Student: What are we starting from?

Tutor: The target is a ChsH2 C-terminal OB-fold domain-containing protein from Alphaproteobacteria, possibly just one domain of it.

Target: MPTSPAPPIDSEIIVEIGGKIALAASREIASGRIVFPPKIAADARYEHVVLPSEGRLWSWTVQRFRPKSPPYAGSDTFEPYAVGYVELDGALILETRLTDVAFDALHLGMPMRLVPLSFELAGGERRTTFAFAPMEGSAT

Starting minibinder: REVLDSNGLRIFRNPDGSYAVRADYLYRDYGGARDRIRYRVTAIELVDNVLRLAIVEEPDDDPDEEPYYLILELPR

Predicted starting complex, target first:
């Protein structure tokens, strides 16, 4: 029997709203500046907020080398992956993995949406992290 | 003016439209911000709007280790 989606790797960062994941962040009350990841300890200068789940690709790169350190150093075969910087209007530019898109299909300004991404930790335990994928309207 | 500050990479946009980049270390994770792999930035090159970063993973116990490269095109 397949299990429910794996628990989030960090439940203070990845939250569930209406059956979908969203990303938590902190807003400095005095300035409105958004900080990611969210502040963990209580701090009256900051309030808890939820980031927009759609944005535009500001820049990206491809990691083509295997990390030497955990948590990646397991038995998995390394495959290159894209890392993007997604501009979330009214919030910030967020570094994120990109998924569901070929590298040669990426372009600046591309509309992107937040999606869950499952992966296996070195000890075999599965976790859910976040990624951004092309907005479905971009596939014709 | 600062346009990006994420995981050690800081990028500023000058009034003339050019970029300035500052990165001593870059951090990558495989699923969470708390267990991050640290890379030392050994060189930064920005030509036109193409940013190249040379990095080595820490702990760095081989001083002759060849760096890895990340290449980013920045918006005009």
């Amino acid at each position: 029997m397949p299990t429910s989606p794996a628990p989030p790797i960090d439940s203070e960062i990845i939250v569930e709203i209406g059956g979908k994941i969203a990303l938590a962040a902190s807003r400095e009350i005095a300035s409105g500046r958004i900080v990611f990841p969210p502040k963990i300890a209580a701090d009256a200068r900051y309030e808890h907020v939820v980031l927009p789940s759609e944005g535009r690709l500001w820049s990206w790169t491809v990691q083509r080398f295997r990390p030497k350190s955990p948590p990646y150093a397991g038995s998995d075969t390394f495959e290159p992956y894209a890392v993007g910087y997604v501009e979330l209007d009214g919030a910030l530019i967020l570094e994120t993995r990109l998924t569901d898109v070929a590298f040669d299909a990426l372009h600046l300004g591309m509309p992107m949406r937040l999606v869950p991404l499952s992966f296996e930790l070195a000890g075999g335990e599965r976790r859910t992290t976040f990624a951004f994928a092309p907005m479905e309207g971009s596939a014709t | 003016r600062e346009v990006l500050d994420s995981n050690g990479l800081r990028i500023f946009r000058n009034p003339d439209g050019s970029y300035a980049v500052r990165a001593d270390y870059l951090y990558r994770d495989y699923g969470g911000a708390r267990d991050r792999i640290r890379y030392r930035v050994t060189a930064i090159e920005l030509v036109d709007n193409v940013l190249r970063l040379a990095i080595v993973e820490e702990p760095d116990d081989d001083p002759d280790e060849e760096p890895y490269y990340l290449i980013l095109e920045l918006p005009r």

Every structure and binding outcome here is a computed prediction, never a measurement. The binder's last strand makes backbone hydrogen bonds to target S59 and T61. Its first strands cover target W58 and Y85, while its later strands meet the target loop carrying F65, P67 and K68. Each step mutates the incumbent, the best binder so far.

Student: Y to L at position 39 and E to D at 57: good idea or bad?

Tutor: Neither, really. Predicted binding holds steady, so the incumbent stays. Binder Y39 hydrogen-bonds to target Q63 and rests on F65, whereas leucine only grazes Q63. The shorter D57 loses its hold on target P67, K68 and S69. These losses leave the tie unexplained.

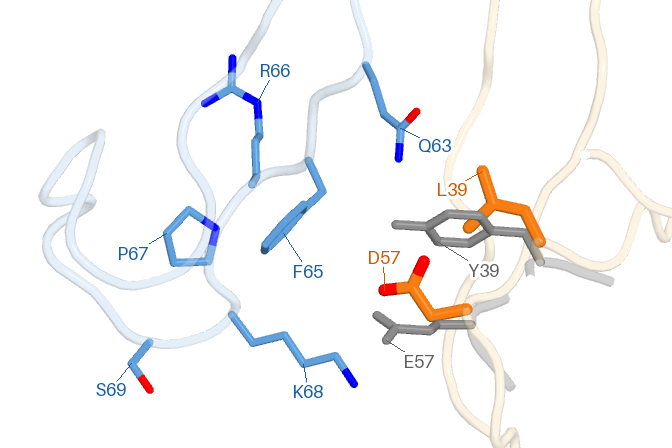
E57D and Y39L near target Q63, F65 and K68, with old side chains gray, new ones orange and target residues blue. In every panel, a dashed line is a polar contact in that particular model; the text follows the consensus of the predictions, so the two can differ.

Student: Would D to N at position 35, E to I at 57, Y to F at 68 and I to L at 71 give me a better binder?

Tutor: No, a far worse one is predicted, with no reliable pose. Isoleucine lacks the side-chain hydrogen bonding that binder E57 offers the target loop, but any of these mutations could be responsible.

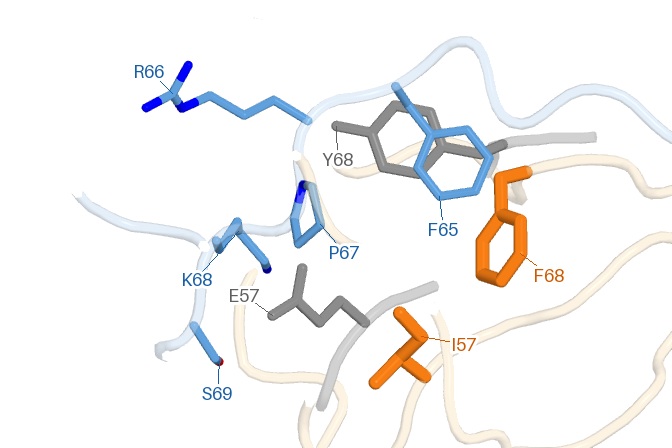
E57I and Y68F, overlaid on the earlier pose, near target F65 and K68.

Student: Is binding preserved with Y to Q at position 30, G to P at 31, E to Q at 57 and Y to E at 68?

Tutor: Preserved and improved, in the prediction, making this the incumbent. Binder Q30 gives up tyrosine's contact with target F119, keeps Y72, and hydrogen-bonds to the backbone of P71 and A73. Binder P31 trades glycine's backbone bond to target T129 for packing against F119 and T129. Binder Q57 keeps target P67 and K68 but loses S69, and binder E68 still touches target F65. The loop may fit more snugly, though the credit is shared.

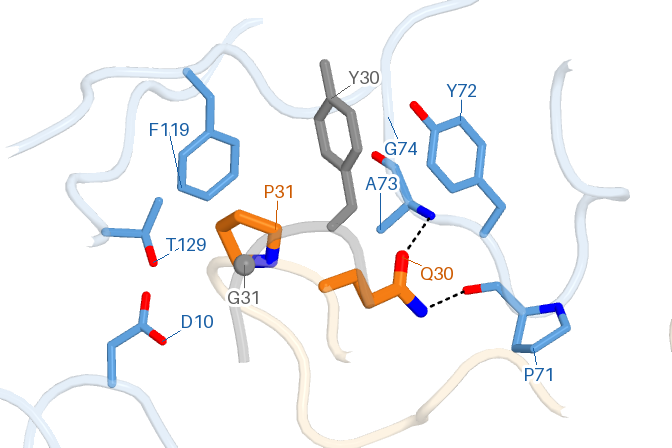
Y30Q and G31P near target P71, Y72, A73, F119 and T129.

Student: Do L to A at position 4, S to A at 6, Q to F at 30 and E to Q at 68 reduce affinity?

Tutor: Yes, predicted affinity decreases. Binder L4 touches target W58, Y85 and I93, but little alanine reaches only I93. Binder F30 swaps hydrogen bonds for packing on target P67, Y72 and Y81. New contacts from binder A6 to target Y85, and binder Q68 to target Q63, apparently don't compensate.

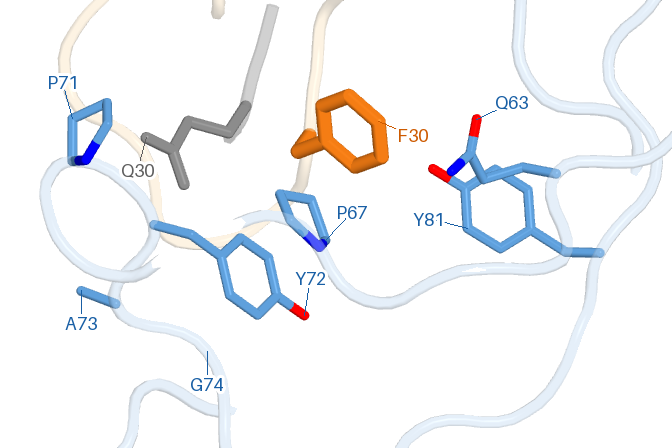
Q30F near target P67, Y72 and Y81.

Student: Compared with the incumbent, do G to S at position 32 and E to H at 73 improve binding?

Tutor: No, predicted binding declines sharply, and no pose is trustworthy. Binder E73 has a backbone bond to target S59 and lies against L108. Binder G32 only brushes target F119, but may allow a turn that serine resists.

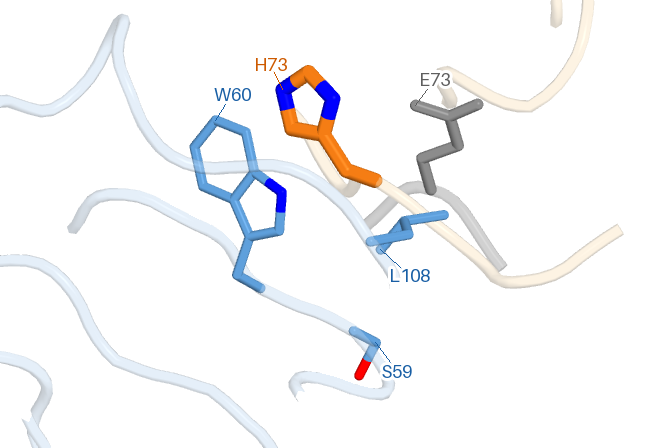
E73H near target S59, W60 and L108.

Student: Good idea or bad: L to F at position 4, Q to I at 30, R to K at 34 and I to K at 55?

Tutor: Bad idea; predicted binding plunges, leaving no dependable pose. Isoleucine cannot make binder Q30's side-chain hydrogen bonds, and lysine puts a charge where binder I55 meets target F65's ring. Either might contribute.

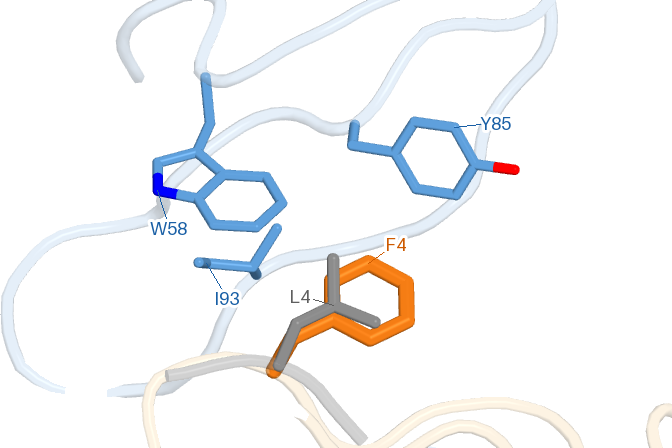
L4F near target W58, Y85 and I93.

Student: Would L to Y at position 4, R to Y at 36, Y to F at 69 and L to E at 74 make a better binder?

Tutor: No, a much worse one is expected. The pose shifts, and binder Y4 meets target L92 and I93, abandoning W58 and Y85. Binder E74 loses leucine's contact with target W58 too. Disturbing this hydrophobic patch plausibly outweighs binder Y36's new contact with target P7.

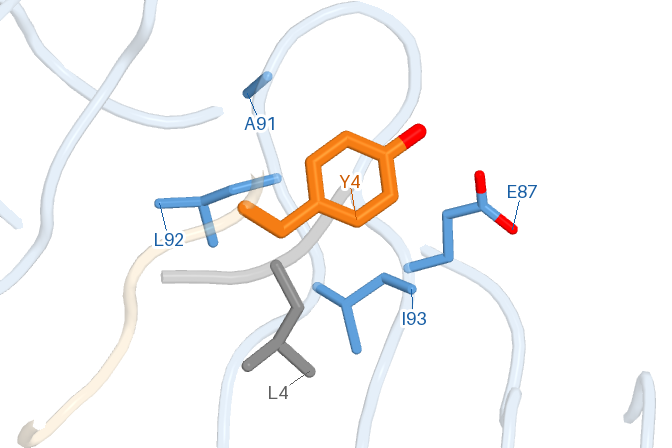
L4Y near target L92 and I93, with the old binder overlaid on the new pose.

Student: Is binding preserved with I to W at position 55 and Q to E at 57?

Tutor: No, it's predicted to be reduced. Binder E57 regains hydrogen bonds to target S69, but W55 loses isoleucine's packing on target F65, perhaps through its bulk. Binder Q30 and I37 also come away from target Y72.

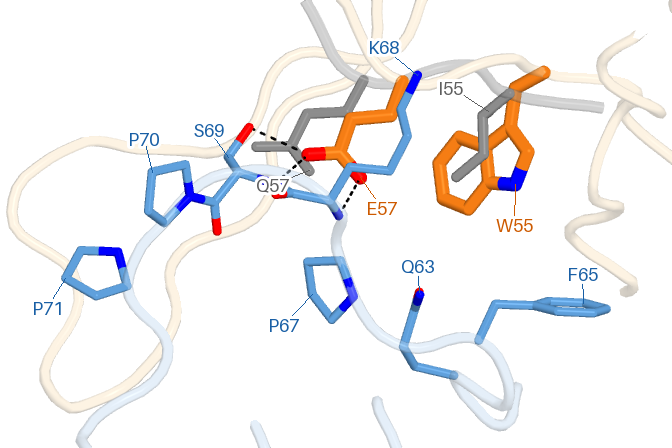
Q57E and I55W near target F65, K68 and S69.

Student: Do P to K at position 31, E to D at 65, Y to H at 69 and E to R at 73 reduce affinity?

Tutor: Yes, computed affinity falls steeply, and the pose shifts. Binder K31 loses proline's packing on target F119 and T129. Binder R73 keeps the backbone bond to target S59 but leaves L108, while binder D65 preserves the salt bridge to target K68. Lost nonpolar contact may be the cost.

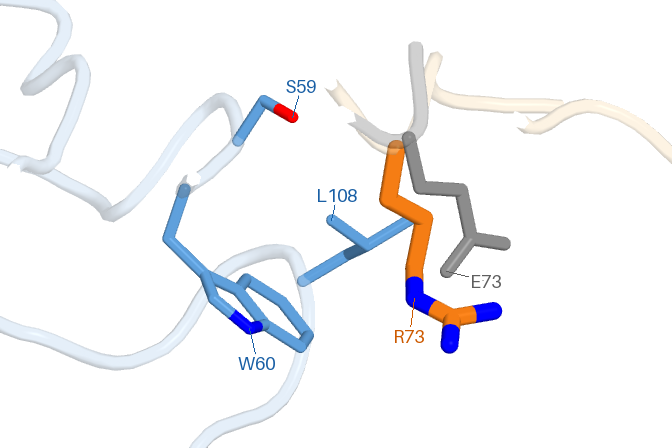
E73R near target S59, W60 and L108.

Student: Does binding improve with L to D at position 4, R to E at 36, I to L at 37 and L to F at 72?

Tutor: No, it's predicted to decline greatly, with no credible pose. Aspartate brings charge to binder L4's hydrophobic site. Binder I37's fit against target P67, P71 and Y72, and binder L72's against target T61 and Y85, may also depend on shape.

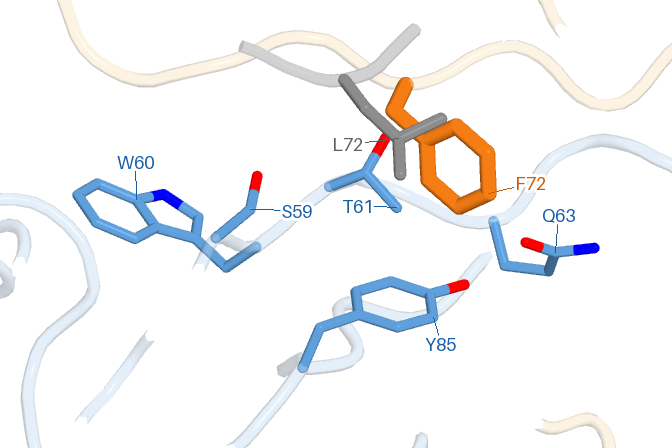
L72F near target T61 and Y85.

Student: D to E at position 35 and E to A at 65: good idea or bad?

Tutor: Neither. Modelled binding holds steady, and the incumbent stays. Either acid at binder position 35 touches target P71. Alanine removes the salt bridge to target K68, which therefore looks dispensable.

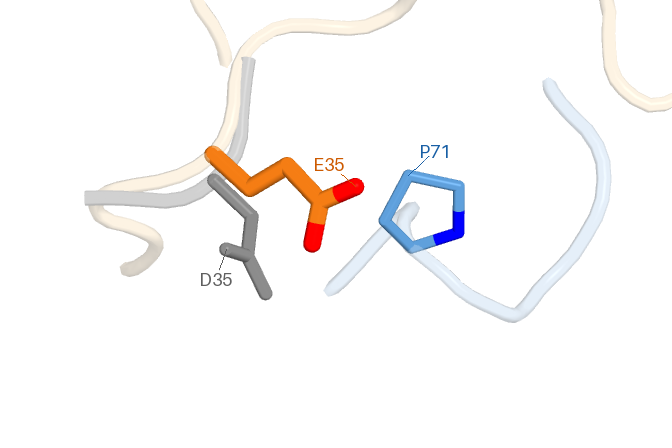
D35E beside target P71.

Student: Would V to A at position 3 and L to M at 4 give me a better binder?

Tutor: No, the prediction is far worse, without a convincing pose. Binder V3 and L4 both touch target W58. The replacements are nonpolar too, suggesting that size and branching matter here.

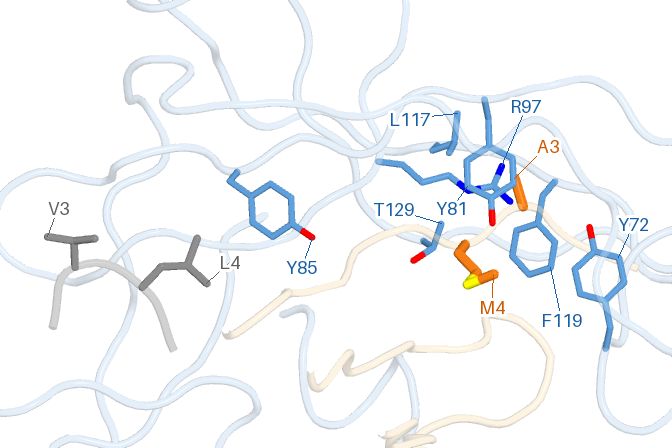
L4M and V3A, overlaid on the earlier pose, with target Y72, Y85 and F119.

Student: Is binding preserved with R to F at position 28, P to L at 31, Q to I at 57 and D to H at 60?

Tutor: No, it's greatly reduced in the prediction, and the pose is different. Binder R28 hydrogen-bonds to target Q63 and pairs with E95's negative charge. Phenylalanine can do neither and lands on target T61. The other new residues make no lasting contact.

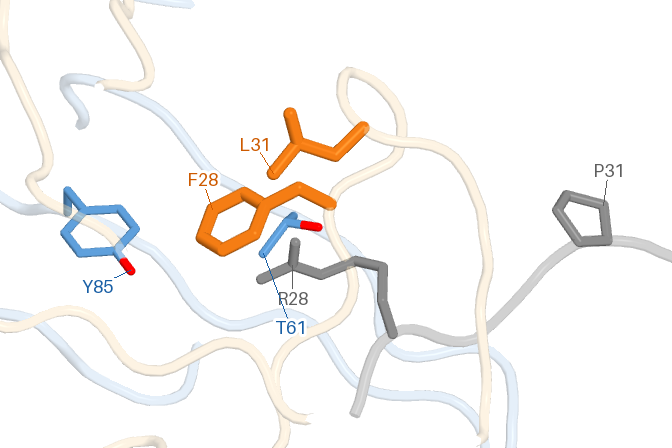
R28F and P31L with target T61 and Y85, the old binder overlaid on the new pose.

Student: Do Q to I at position 57 and L to R at 72 reduce affinity?

Tutor: Yes, predicted affinity drops heavily, and placement is unreliable. Arginine brings a long, charged chain to where binder L72 sits against target T61 and Y85, probably a poor match, though I57 may share the blame.

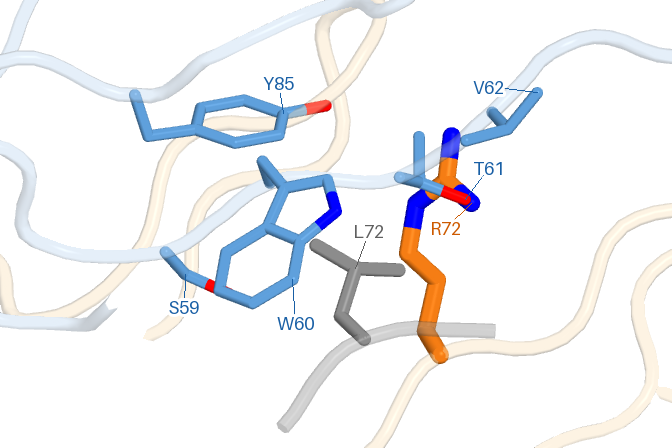
L72R, overlaid on the earlier pose, near target T61 and Y85.

Student: Do D to P at position 29 and E to Q at 73 improve on the incumbent?

Tutor: Yes, predicted binding improves, and this becomes the incumbent. Binder Q73 keeps the same contacts with target S59 and L108. Binder P29 just grazes target E95, which gains a hydrogen bond from binder S6. Removing an acid near E95 may ease repulsion, and proline may stiffen the loop, but neither mutation is tested alone.

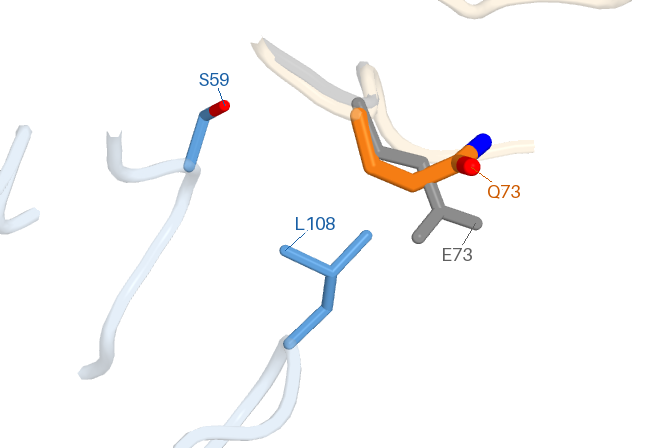
E73Q near target S59 and L108.

Student: Good idea or bad: I to N at position 11, P to S at 29, E to M at 65 and E to V at 68?

Tutor: Bad idea; expected binding drops a long way. The new residues keep their neighbours, but polar N11 probably suits target W58 less than isoleucine does. Binder V3 also loses target W58, binder L4 loses target Y85, and binder S6 loses its bond to target E95.

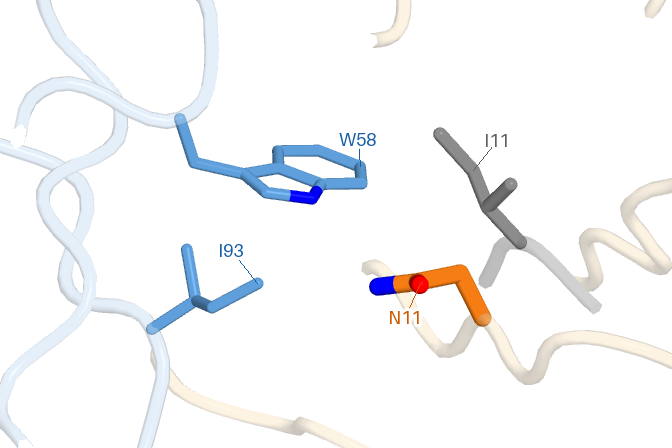
I11N near target W58 and I93.

Student: Would P to D at position 15, P to G at 31, Q to E at 57 and Q to H at 73 make a better binder?

Tutor: No, a worse one is predicted. Binder G31 recovers its backbone bond to target T129 but forfeits proline's packing on R97, F119 and T129. Binder E57 bonds to target S69 again, and binder H73 trades target L108 for W60. Restoring hydrogen bonds seems insufficient.

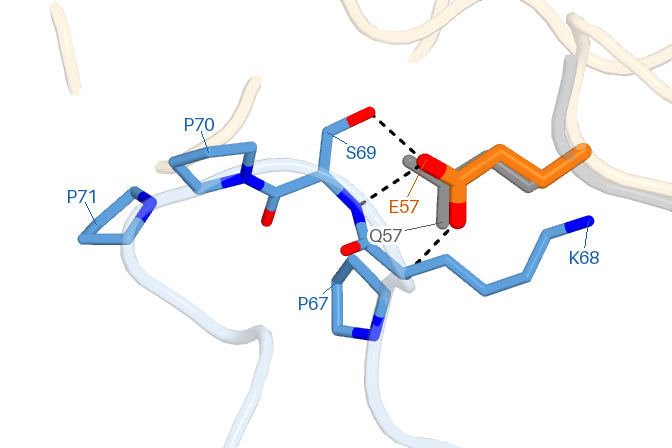
Q57E near target P67, K68 and S69.

Student: Is binding preserved with Q to R at position 30 and E to D at 65?

Tutor: No, modelled binding is reduced. Binder D65 keeps its salt bridge, but R30 loses glutamine's bonds to target P71 and A73 and its packing on Y72. The pose shifts and binder P31 leaves target F119, so arginine is the likelier cause.

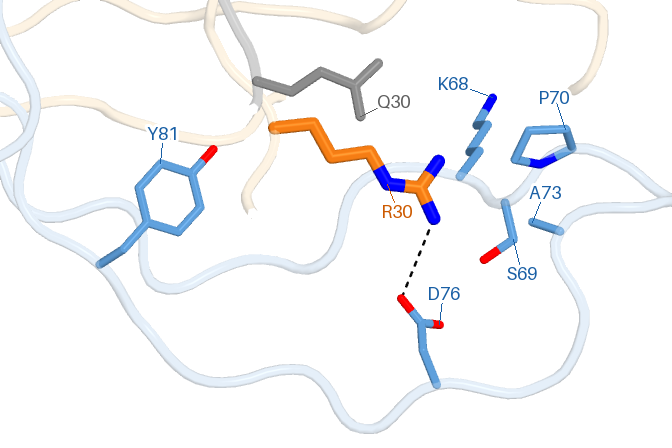
Q30R near target P70, A73 and Y81, with the old binder overlaid on the new pose.

Student: Do R to H at position 34 and Q to V at 57 reduce affinity?

Tutor: Yes, predicted affinity decreases. Binder H34 loses arginine's salt bridge to target E12. The short V57 only skims target K68 and S69, giving up glutamine's packing and hydrogen bond.

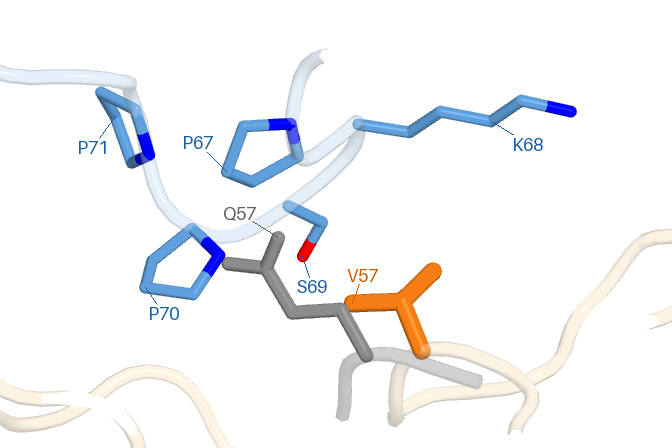
Q57V near target P67, K68 and S69.

Student: Which design comes out best?

Tutor: The one carrying Q30, P31, Q57 and E68, then P29 and Q73. It is predicted to bind far better than the start, with a confident interface.

Final design: REVLDSNGLRIFRNPDGSYAVRADYLYRPQPGARDRIRYRVTAIELVDNVLRLAIVQEPDDDPDEEPEYLILQLPR

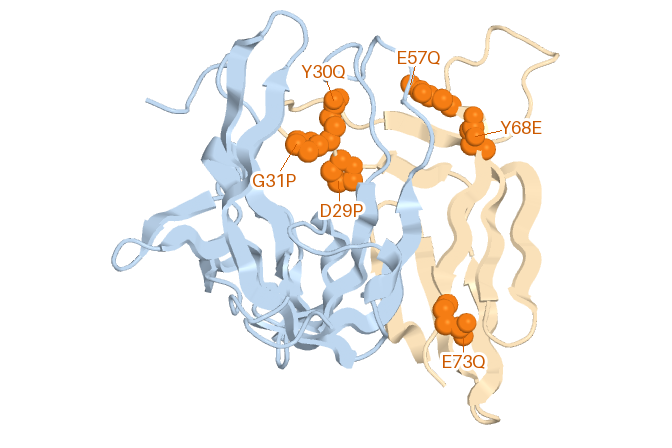
The final complex, target pale blue and binder pale orange, with side chains that differ from the start as orange spheres.

Student: So what does this target want?

Tutor: The predictions favor branched hydrophobic residues at binder positions 3, 4, 11, 72 and 74, covering target W58, Y85 and I93, beside a strand bonded to target S59 and T61. They favor binder R28 against target Q63 and E95, binder Q30 bonding to the target backbone at P71 and A73, and binder P31 on target F119. Binder I37, I55 and Q57 suit the target loop from F65 to Y72, while the salt bridge from binder position 65 seems optional.

Avoid charge or reshaping in the hydrophobic patch, bulky replacements at binder positions 30 and 31, and branched nonpolar residues at 57. Since these mutations come in groups, each single-position preference remains an inference.